Scientist: How does a nanobody grip a surface where greasy helical side chains lie among lysines, beside a strand rich in glutamine? That is the problem on IbaG, an acid stress protein from Buchnera aphidicola.

The target sequence is: MQLDKIQNTIKNQLNLKKVLISNHNNHFLITAIGNSFIGMNSLKRQKSIYKILMPYFLTKEIHAVQIQAYTVSEWDQKKFNEK

The starting nanobody is: QVQLVESGGGLVQPGGSLRLSCAASGSNFDDNPFGWYRQAPGKQRELVAHILDEDVTAYADSVKGRFTISRDNAKNTVYLQMNSLKPEDTAVYYCNEGRVTVSGNTLRVKLNPDSWGQGTQVTVSS

Here is the predicted structure of the unmutated complex.
Amino acid sequence: MQLDKIQNTIKNQLNLKKVLISNHNNHFLITAIGNSFIGMNSLKRQKSIYKILMPYFLTKEIHAVQIQAYTVSEWDQKKFNEK
Amino acid sequence: QVQLVESGGGLVQPGGSLRLSCAASGSNFDDNPFGWYRQAPGKQRELVAHILDEDVTAYADSVKGRFTISRDNAKNTVYLQMNSLKPEDTAVYYCNEGRVTVSGNTLRVKLNPDSWGQGTQVTVSS
């Protein structure tokens, strides 16, 4: 599994600033950050990412995913609050 | 306690069509993703079509453009419309229900490959 390829695919298709992926035993956590999400509720953002990931379920490279999606300002606020 | 019953298989000539049905009984049908899998003799079961909702679908390259997955939430049923069938499509077809959890800003999706119905046989032959 090439994580960099998946990161770039999501980032480019959705025109995002940043995509973070971690993998633990084919369970993937995806965090996507970008202002393309402005005006979209969380579920709509998450489904747009999931649609890109669906082929990897078909190849059995992914068994489960967790998806989080933020605008840039939402991400900056989250990082600030964690301090 | 969801039960999945596949039906609609049969013998069909190359180029023919079939529509498979997957009837689910139980709660939470509307929220859960589904997949159609197939298993030919001596081969591993493979996912050929996957649906999260009516706008979020994906297909294996071998069936893309020929197969369409859909769901009817009022009937708790998932369908696989199979067109332009080929001998290579011969297999037992299974549906499978995954799980979706939404908690806060997190969507979690998991497929459940350990829970299978009886399947329905599709045979494409002259």

Colleague: It has to cover the nonpolar patches while satisfying the polar groups around them. Every structure and outcome here is a prediction, with no affinity measurement behind it. Numbering runs sequentially along each chain, without an antibody scheme.

At the start, the binder's CDR2 lies against the target helix carrying Lys47, Tyr50, Lys51 and Met54, and framework Leu47 meets the target's Phe57 and Leu58. CDR3 pairs with the target's strand through backbone hydrogen bonds. Each variant is compared with the baseline, the best design so far.

Scientist: Does T106D, in CDR3, cost us anything in binding?

Colleague: Yes, predicted binding falls. The binder's Thr106 rests on the target's Gln66 and Gln68 and hydrogen-bonds to Gln68. Aspartate bonds to Gln66 but lets go of Gln68, which may be the more useful partner. We keep threonine.

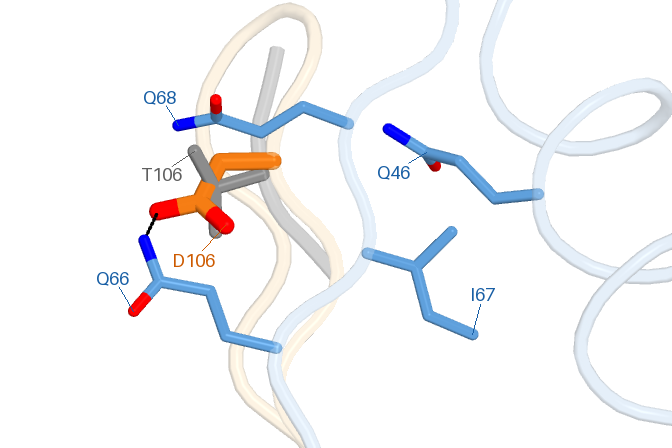
T106D beside Gln66 and Gln68, with the old side chain gray, the new one orange and target residues blue. In every panel, a dashed line is a polar contact in that particular model; the text follows the consensus of the predictions, so the two can differ.

Scientist: Does the V56L variant, in CDR2, lose affinity?

Colleague: No, it gains predicted affinity and becomes the baseline. Valine touches the target's Lys51 and Met54, and leucine also reaches Lys47. Lysine has a long hydrocarbon stem beneath its charge, so the extra reach probably buries more nonpolar surface.

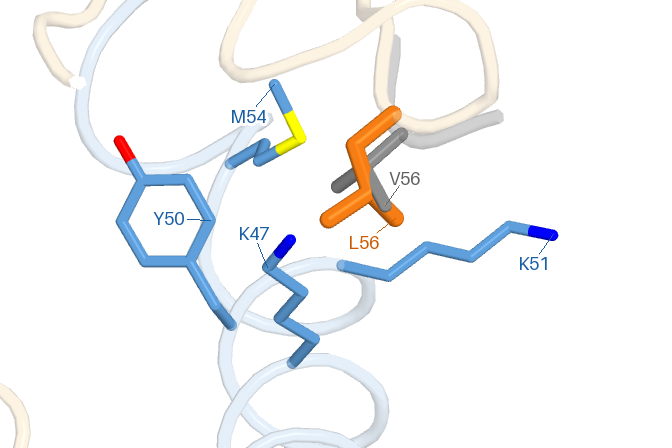
V56L with the target's Lys47, Tyr50, Lys51 and Met54.

Scientist: What is the impact of P113L, in CDR3, on binding strength?

Colleague: It is essentially unaffected in the prediction. Proline has no steady contact, whereas leucine lies against the target's His63. The binder's Leu111 also gains His63, and its His50 gains Phe57. Those additions bring no clear benefit, so proline stays.

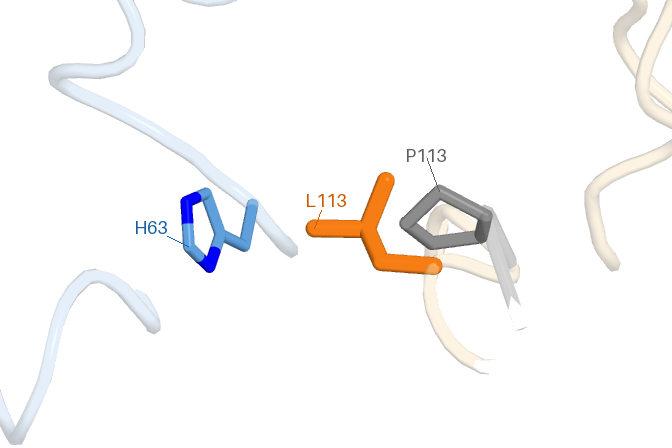
P113L beside the target's His63.

Scientist: A basic question: what do T57L, T106N and R108S together do to affinity?

Colleague: They reduce predicted affinity and are dropped. CDR2 position 57 only grazes the target's Met54 either way. Asn106 keeps just a contact with Gln68, without the hydrogen bond, and Ser108 loses the bond and packing that arginine has with Gln66 in this baseline. The binder's Asn105 also rearranges its bonds. A looser hold on the glutamines is plausible, but no single mutation can be blamed.

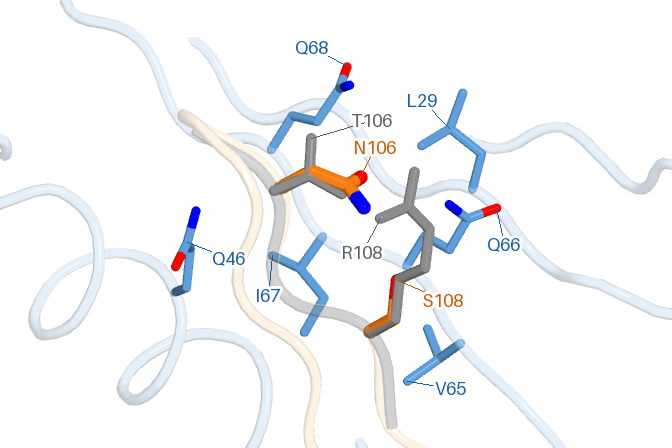
T106N and R108S along the target's Val65, Gln66, Ile67 and Gln68.

Scientist: Is there a binding cost to L56Y?

Colleague: Yes, a large predicted one, so leucine stays. Of leucine's partners on the target, Lys47, Lys51 and Met54, tyrosine keeps only Lys51. Further away, the binder's Leu107 and Val109 lose their packing on Ile67 and Val65. I infer that the rigid ring fits poorly and shifts the whole binder.

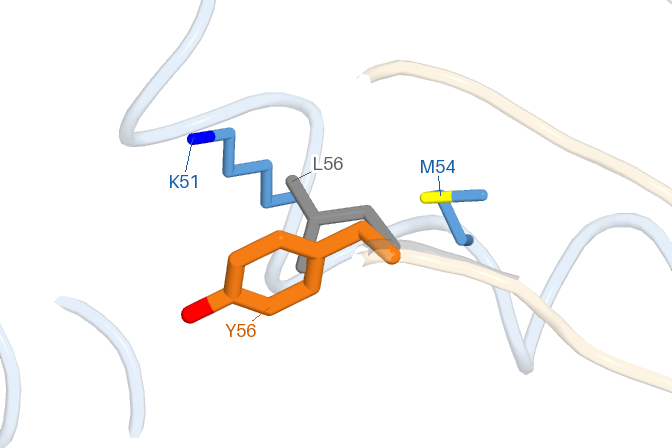
L56Y near the target's Lys51 and Met54, with the old binder laid onto the new pose.

Scientist: Does the variant with Y59V, T106N and R108K lose affinity?

Colleague: No, predicted affinity is about preserved, and the baseline stands. CDR2 position 59 merely brushes the target's Leu58 before and after. Lys108 lies on Gln66 without arginine's hydrogen bond, but this time Asn106 bonds to both Gln66 and Gln68. That fits the idea that a neutral polar side chain serves here when it engages Gln68.

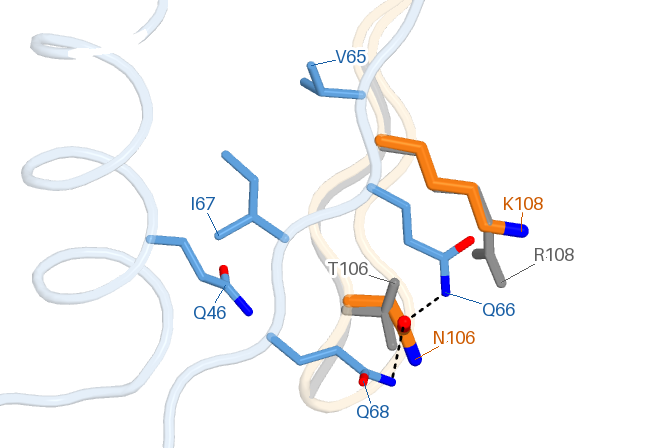
T106N and R108K with the target's Gln66, Ile67 and Gln68.

Scientist: How do L56F, Y59E and T106K affect binding strength?

Colleague: It drops sharply in the prediction, and none is kept. Phe56 holds only the target's Lys51, Glu59 stays at the margin, and Lys106 touches Gln68 without bonding to it. CDR3 loses packing on Ile67 and Val65, plus its backbone bond to His63. The resemblance to the tyrosine variant makes the ring a suspect, though the other mutations may contribute.

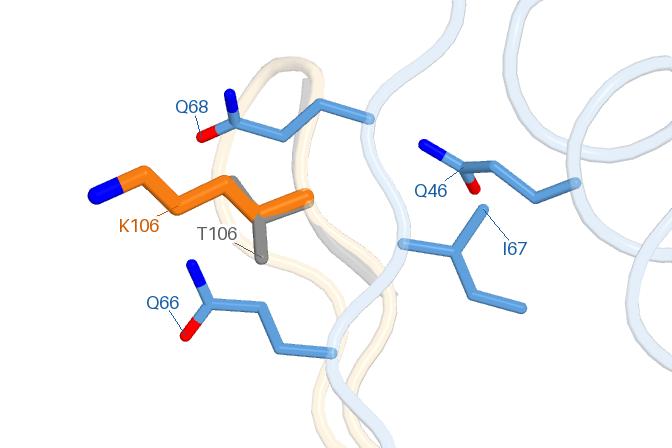
T106K beside the target's Gln66, Ile67 and Gln68.

Scientist: What does V102T, in CDR3, do to affinity?

Colleague: It leaves predicted affinity about where it is. Valine scarcely reaches the target's Leu43, and the similarly shaped threonine has no lasting contact, so little seems to be at stake. Valine stays.

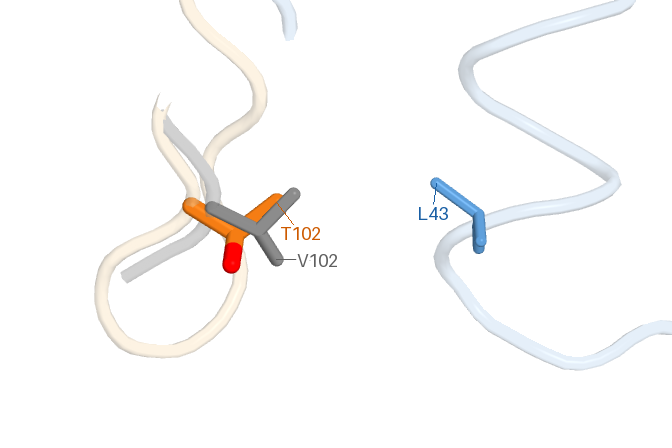
V102T near the target's Leu43.

Scientist: Does R108T cost us any binding?

Colleague: No, modelled binding holds, though we keep arginine. Threonine gives up the hydrogen bond to the target's Gln66 but still packs against it. As with lysine, that suggests the bond is dispensable while the side chain covers the glutamine.

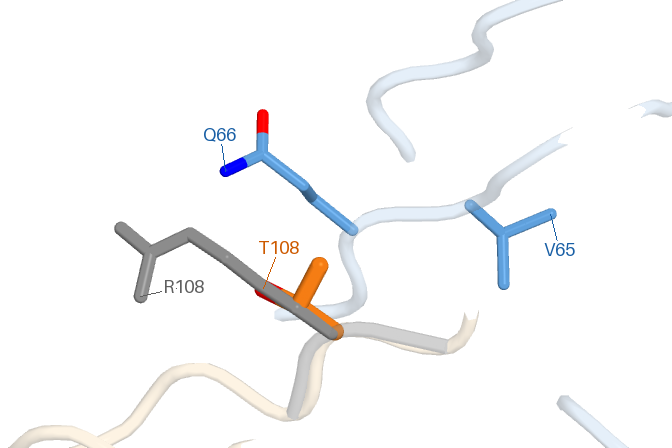
R108T with the target's Val65 and Gln66.

Scientist: Is affinity lost with L52F and E54S in CDR2?

Colleague: No, predicted affinity rises, and both enter the baseline. Phe52 sits on the target's Lys47 and Tyr50 just as leucine does, and neither glutamate nor serine at 54 makes a steady contact. The contacts don't explain the gain or tell us which mutation supplies it.

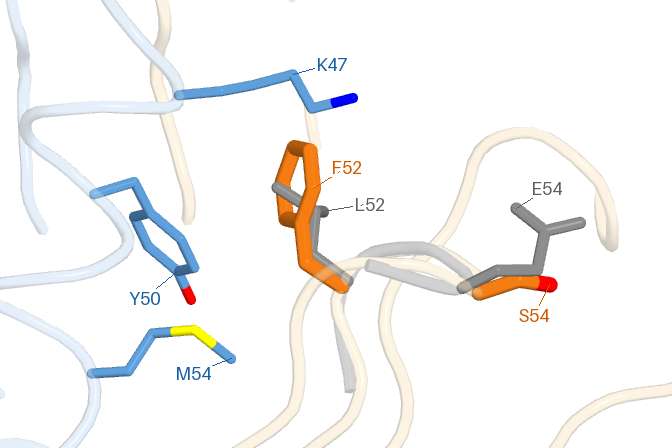
L52F and E54S with the target's Lys47, Tyr50 and Met54.

Scientist: What impact do P33A, V109M and P113L have on binding strength?

Colleague: Computed binding strength increases, and all three are carried forward. Ala33, in CDR1, just brushes the target's Tyr50. Met109 keeps the backbone bond to Val65 and the Tyr50 contact, while trading Val65 packing for Phe57. Leu113 again meets His63.

Elsewhere, the binder's Gln44 bonds to Lys60, His50 reaches Phe57 and Leu56 reaches Tyr50, while Leu107 loses packing on Ile67 and Leu111 on Phe57. Methionine settling between aromatic rings is an attractive explanation, since P113L alone makes little difference, but this variant doesn't isolate it.

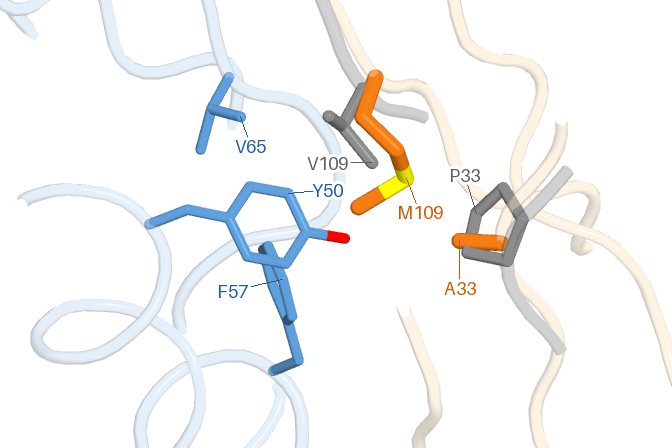
V109M and P33A with the target's Tyr50, Phe57 and Val65.

Scientist: And what does the reversal F52L do to affinity?

Colleague: Very little, by prediction, and phenylalanine stays. Both side chains cover the target's Lys47 and Tyr50, although the binder's Leu56 loses Tyr50 in this variant. The ring appears unnecessary in this setting, so we shouldn't assume it drives the earlier gain.

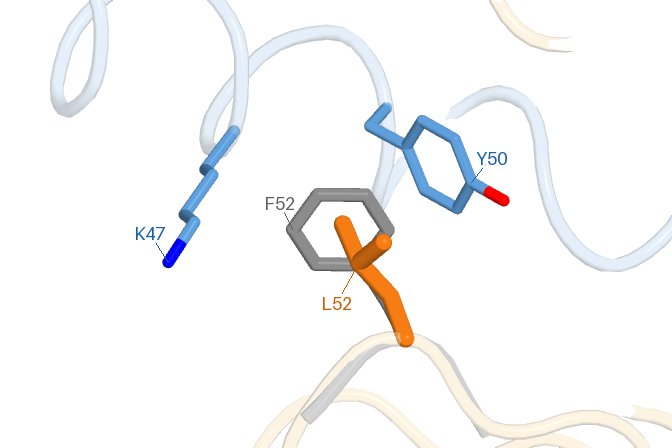
F52L against the target's Lys47 and Tyr50.

Scientist: Do V102H and L107K cost us binding?

Colleague: Yes, the predicted loss is large, and both are rejected. In the baseline, Val102 has no steady contact, while Leu107 packs on the target's Gln46 and shares a backbone bond with Ile67. The variant has no reliably placed complex, so its contacts can't be read. A positive charge near the target's Leu43 and Lys47 could be unwelcome, but histidine may matter too.

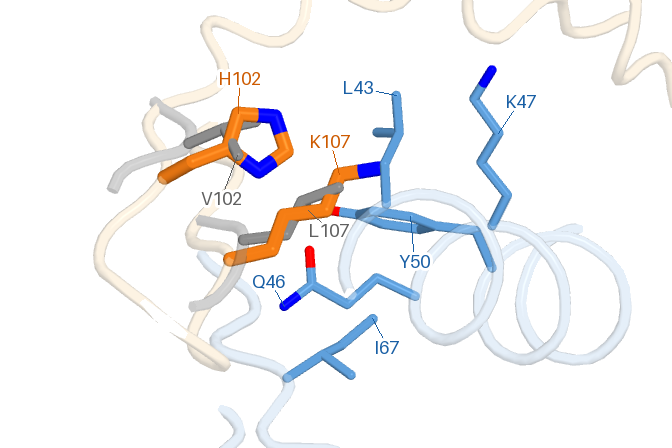
L107K and V102H with the target's Leu43, Gln46, Lys47, Tyr50 and Ile67.

Scientist: Does the variant with D53V and L107Q lose affinity?

Colleague: Yes, predicted affinity falls steeply, so the baseline stands. Again the binder's position is too uncertain to describe. Valine cannot make the salt bridge from CDR2's Asp53 to the target's Lys47, and glutamine puts a polar amide in place of leucine's hydrocarbon. Either could be damaging.

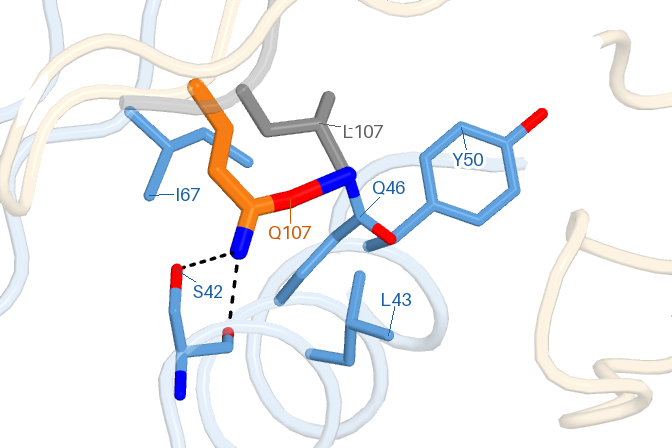
L107Q among the target's Leu43, Gln46, Tyr50 and Ile67.

Scientist: How does binding strength respond to L56V with L107Q?

Colleague: It decreases greatly in the model, and neither is kept. Gln107 retains the Gln46 contact and the backbone bond to Ile67, but Val56 touches only Lys51, losing Lys47, Tyr50 and Met54. The binder's framework also loses its bonds to Lys60 and its packing on Phe57. Every variant replacing Leu107 fares badly, which suggests it matters, although each carries another mutation.

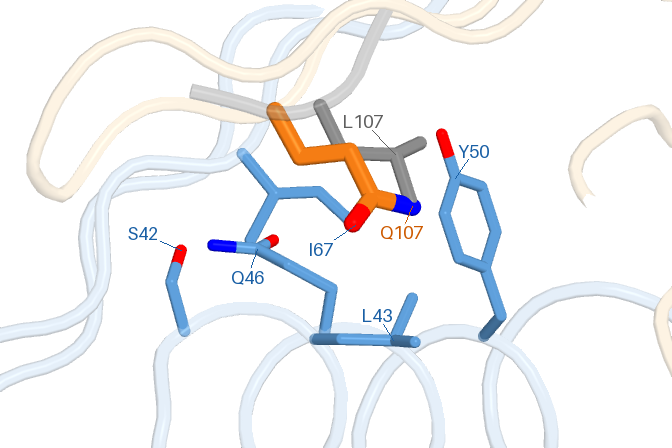
L107Q with the target's Ser42, Leu43, Gln46, Tyr50 and Ile67.

Scientist: What do H50M, M109T and K110L do to affinity?

Colleague: They reduce predicted affinity severely and are discarded. In CDR2, Met50 keeps the target's Met54 and Phe57 but loses histidine's hydrogen bond and packing with Tyr50. Thr109 keeps methionine's partners and adds its own bond to Tyr50, while Leu110 touches Ala64 as lysine does. The binder's Gln44 loses Lys60. The new bond evidently doesn't compensate, but the blame can't be divided.

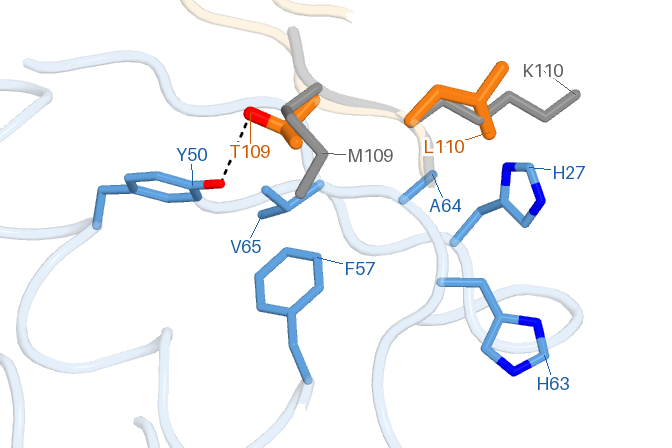
M109T and K110L with the target's Tyr50, Phe57, His63, Ala64 and Val65.

Scientist: Does M109L cost anything in binding?

Colleague: Yes, predicted binding weakens, so methionine stays. Leucine still meets the target's Tyr50 and Phe57 and keeps the backbone bond to Val65, but the binder's His50 loses Phe57. Methionine's flexible, unbranched chain may fit between the rings in a way that branched leucine cannot.

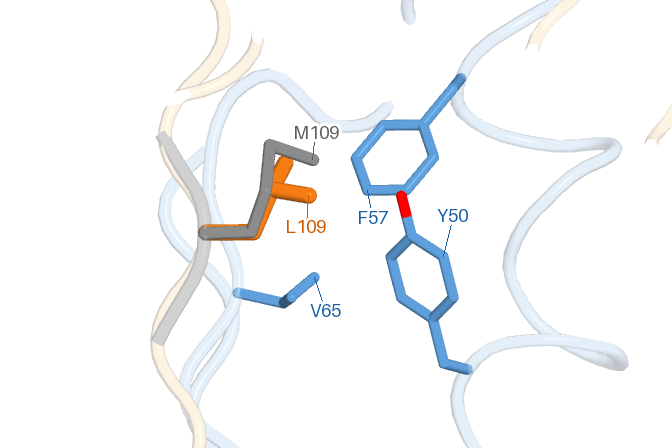
M109L with the target's Tyr50, Phe57 and Val65.

Scientist: Which design comes out best overall?

Colleague: The one carrying P33A, L52F, E54S, V56L, V109M and P113L. It is predicted to bind far better than the starting nanobody, with a confidently modelled interface.

Its sequence is: QVQLVESGGGLVQPGGSLRLSCAASGSNFDDNAFGWYRQAPGKQRELVAHIFDSDLTAYADSVKGRFTISRDNAKNTVYLQMNSLKPEDTAVYYCNEGRVTVSGNTLRMKLNLDSWGQGTQVTVSS

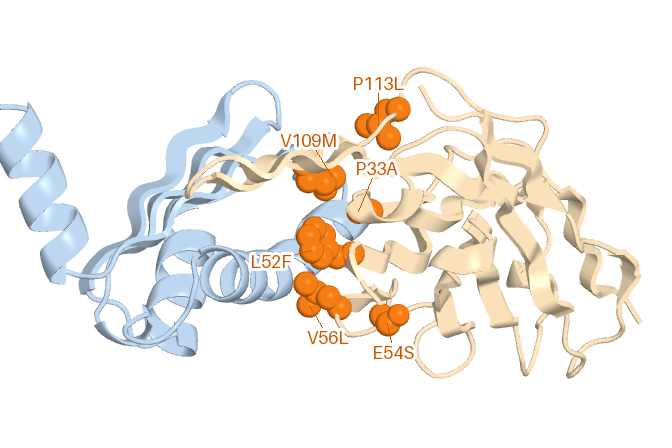
The final complex, with the target pale blue, the binder pale orange and side chains that differ from the start as orange spheres.

Scientist: So what does this target want from a binder?

Colleague: The predictions favor nonpolar side chains of the right shape along its helix. On the binder, that means leucine at 56 across Lys47, Tyr50, Lys51 and Met54, methionine at 109 against Tyr50 and Phe57, and phenylalanine or leucine at 52. Beside these, CDR3 pairs its backbone with the target's Ile67, Val65 and His63 through positions 107, 109 and 111. Position 106 suits a small, neutral hydrogen-bonding partner for Gln68, while 108 tolerates several side chains that cover Gln66.

They also favor keeping the binder's Leu107, His50 with its bond to Tyr50, and Asp53 with its salt bridge to Lys47, though that evidence comes only from combined mutations. Avoid aromatic rings at 56, leucine at 109, aspartate at 106 and, more tentatively, polar or charged residues at 107.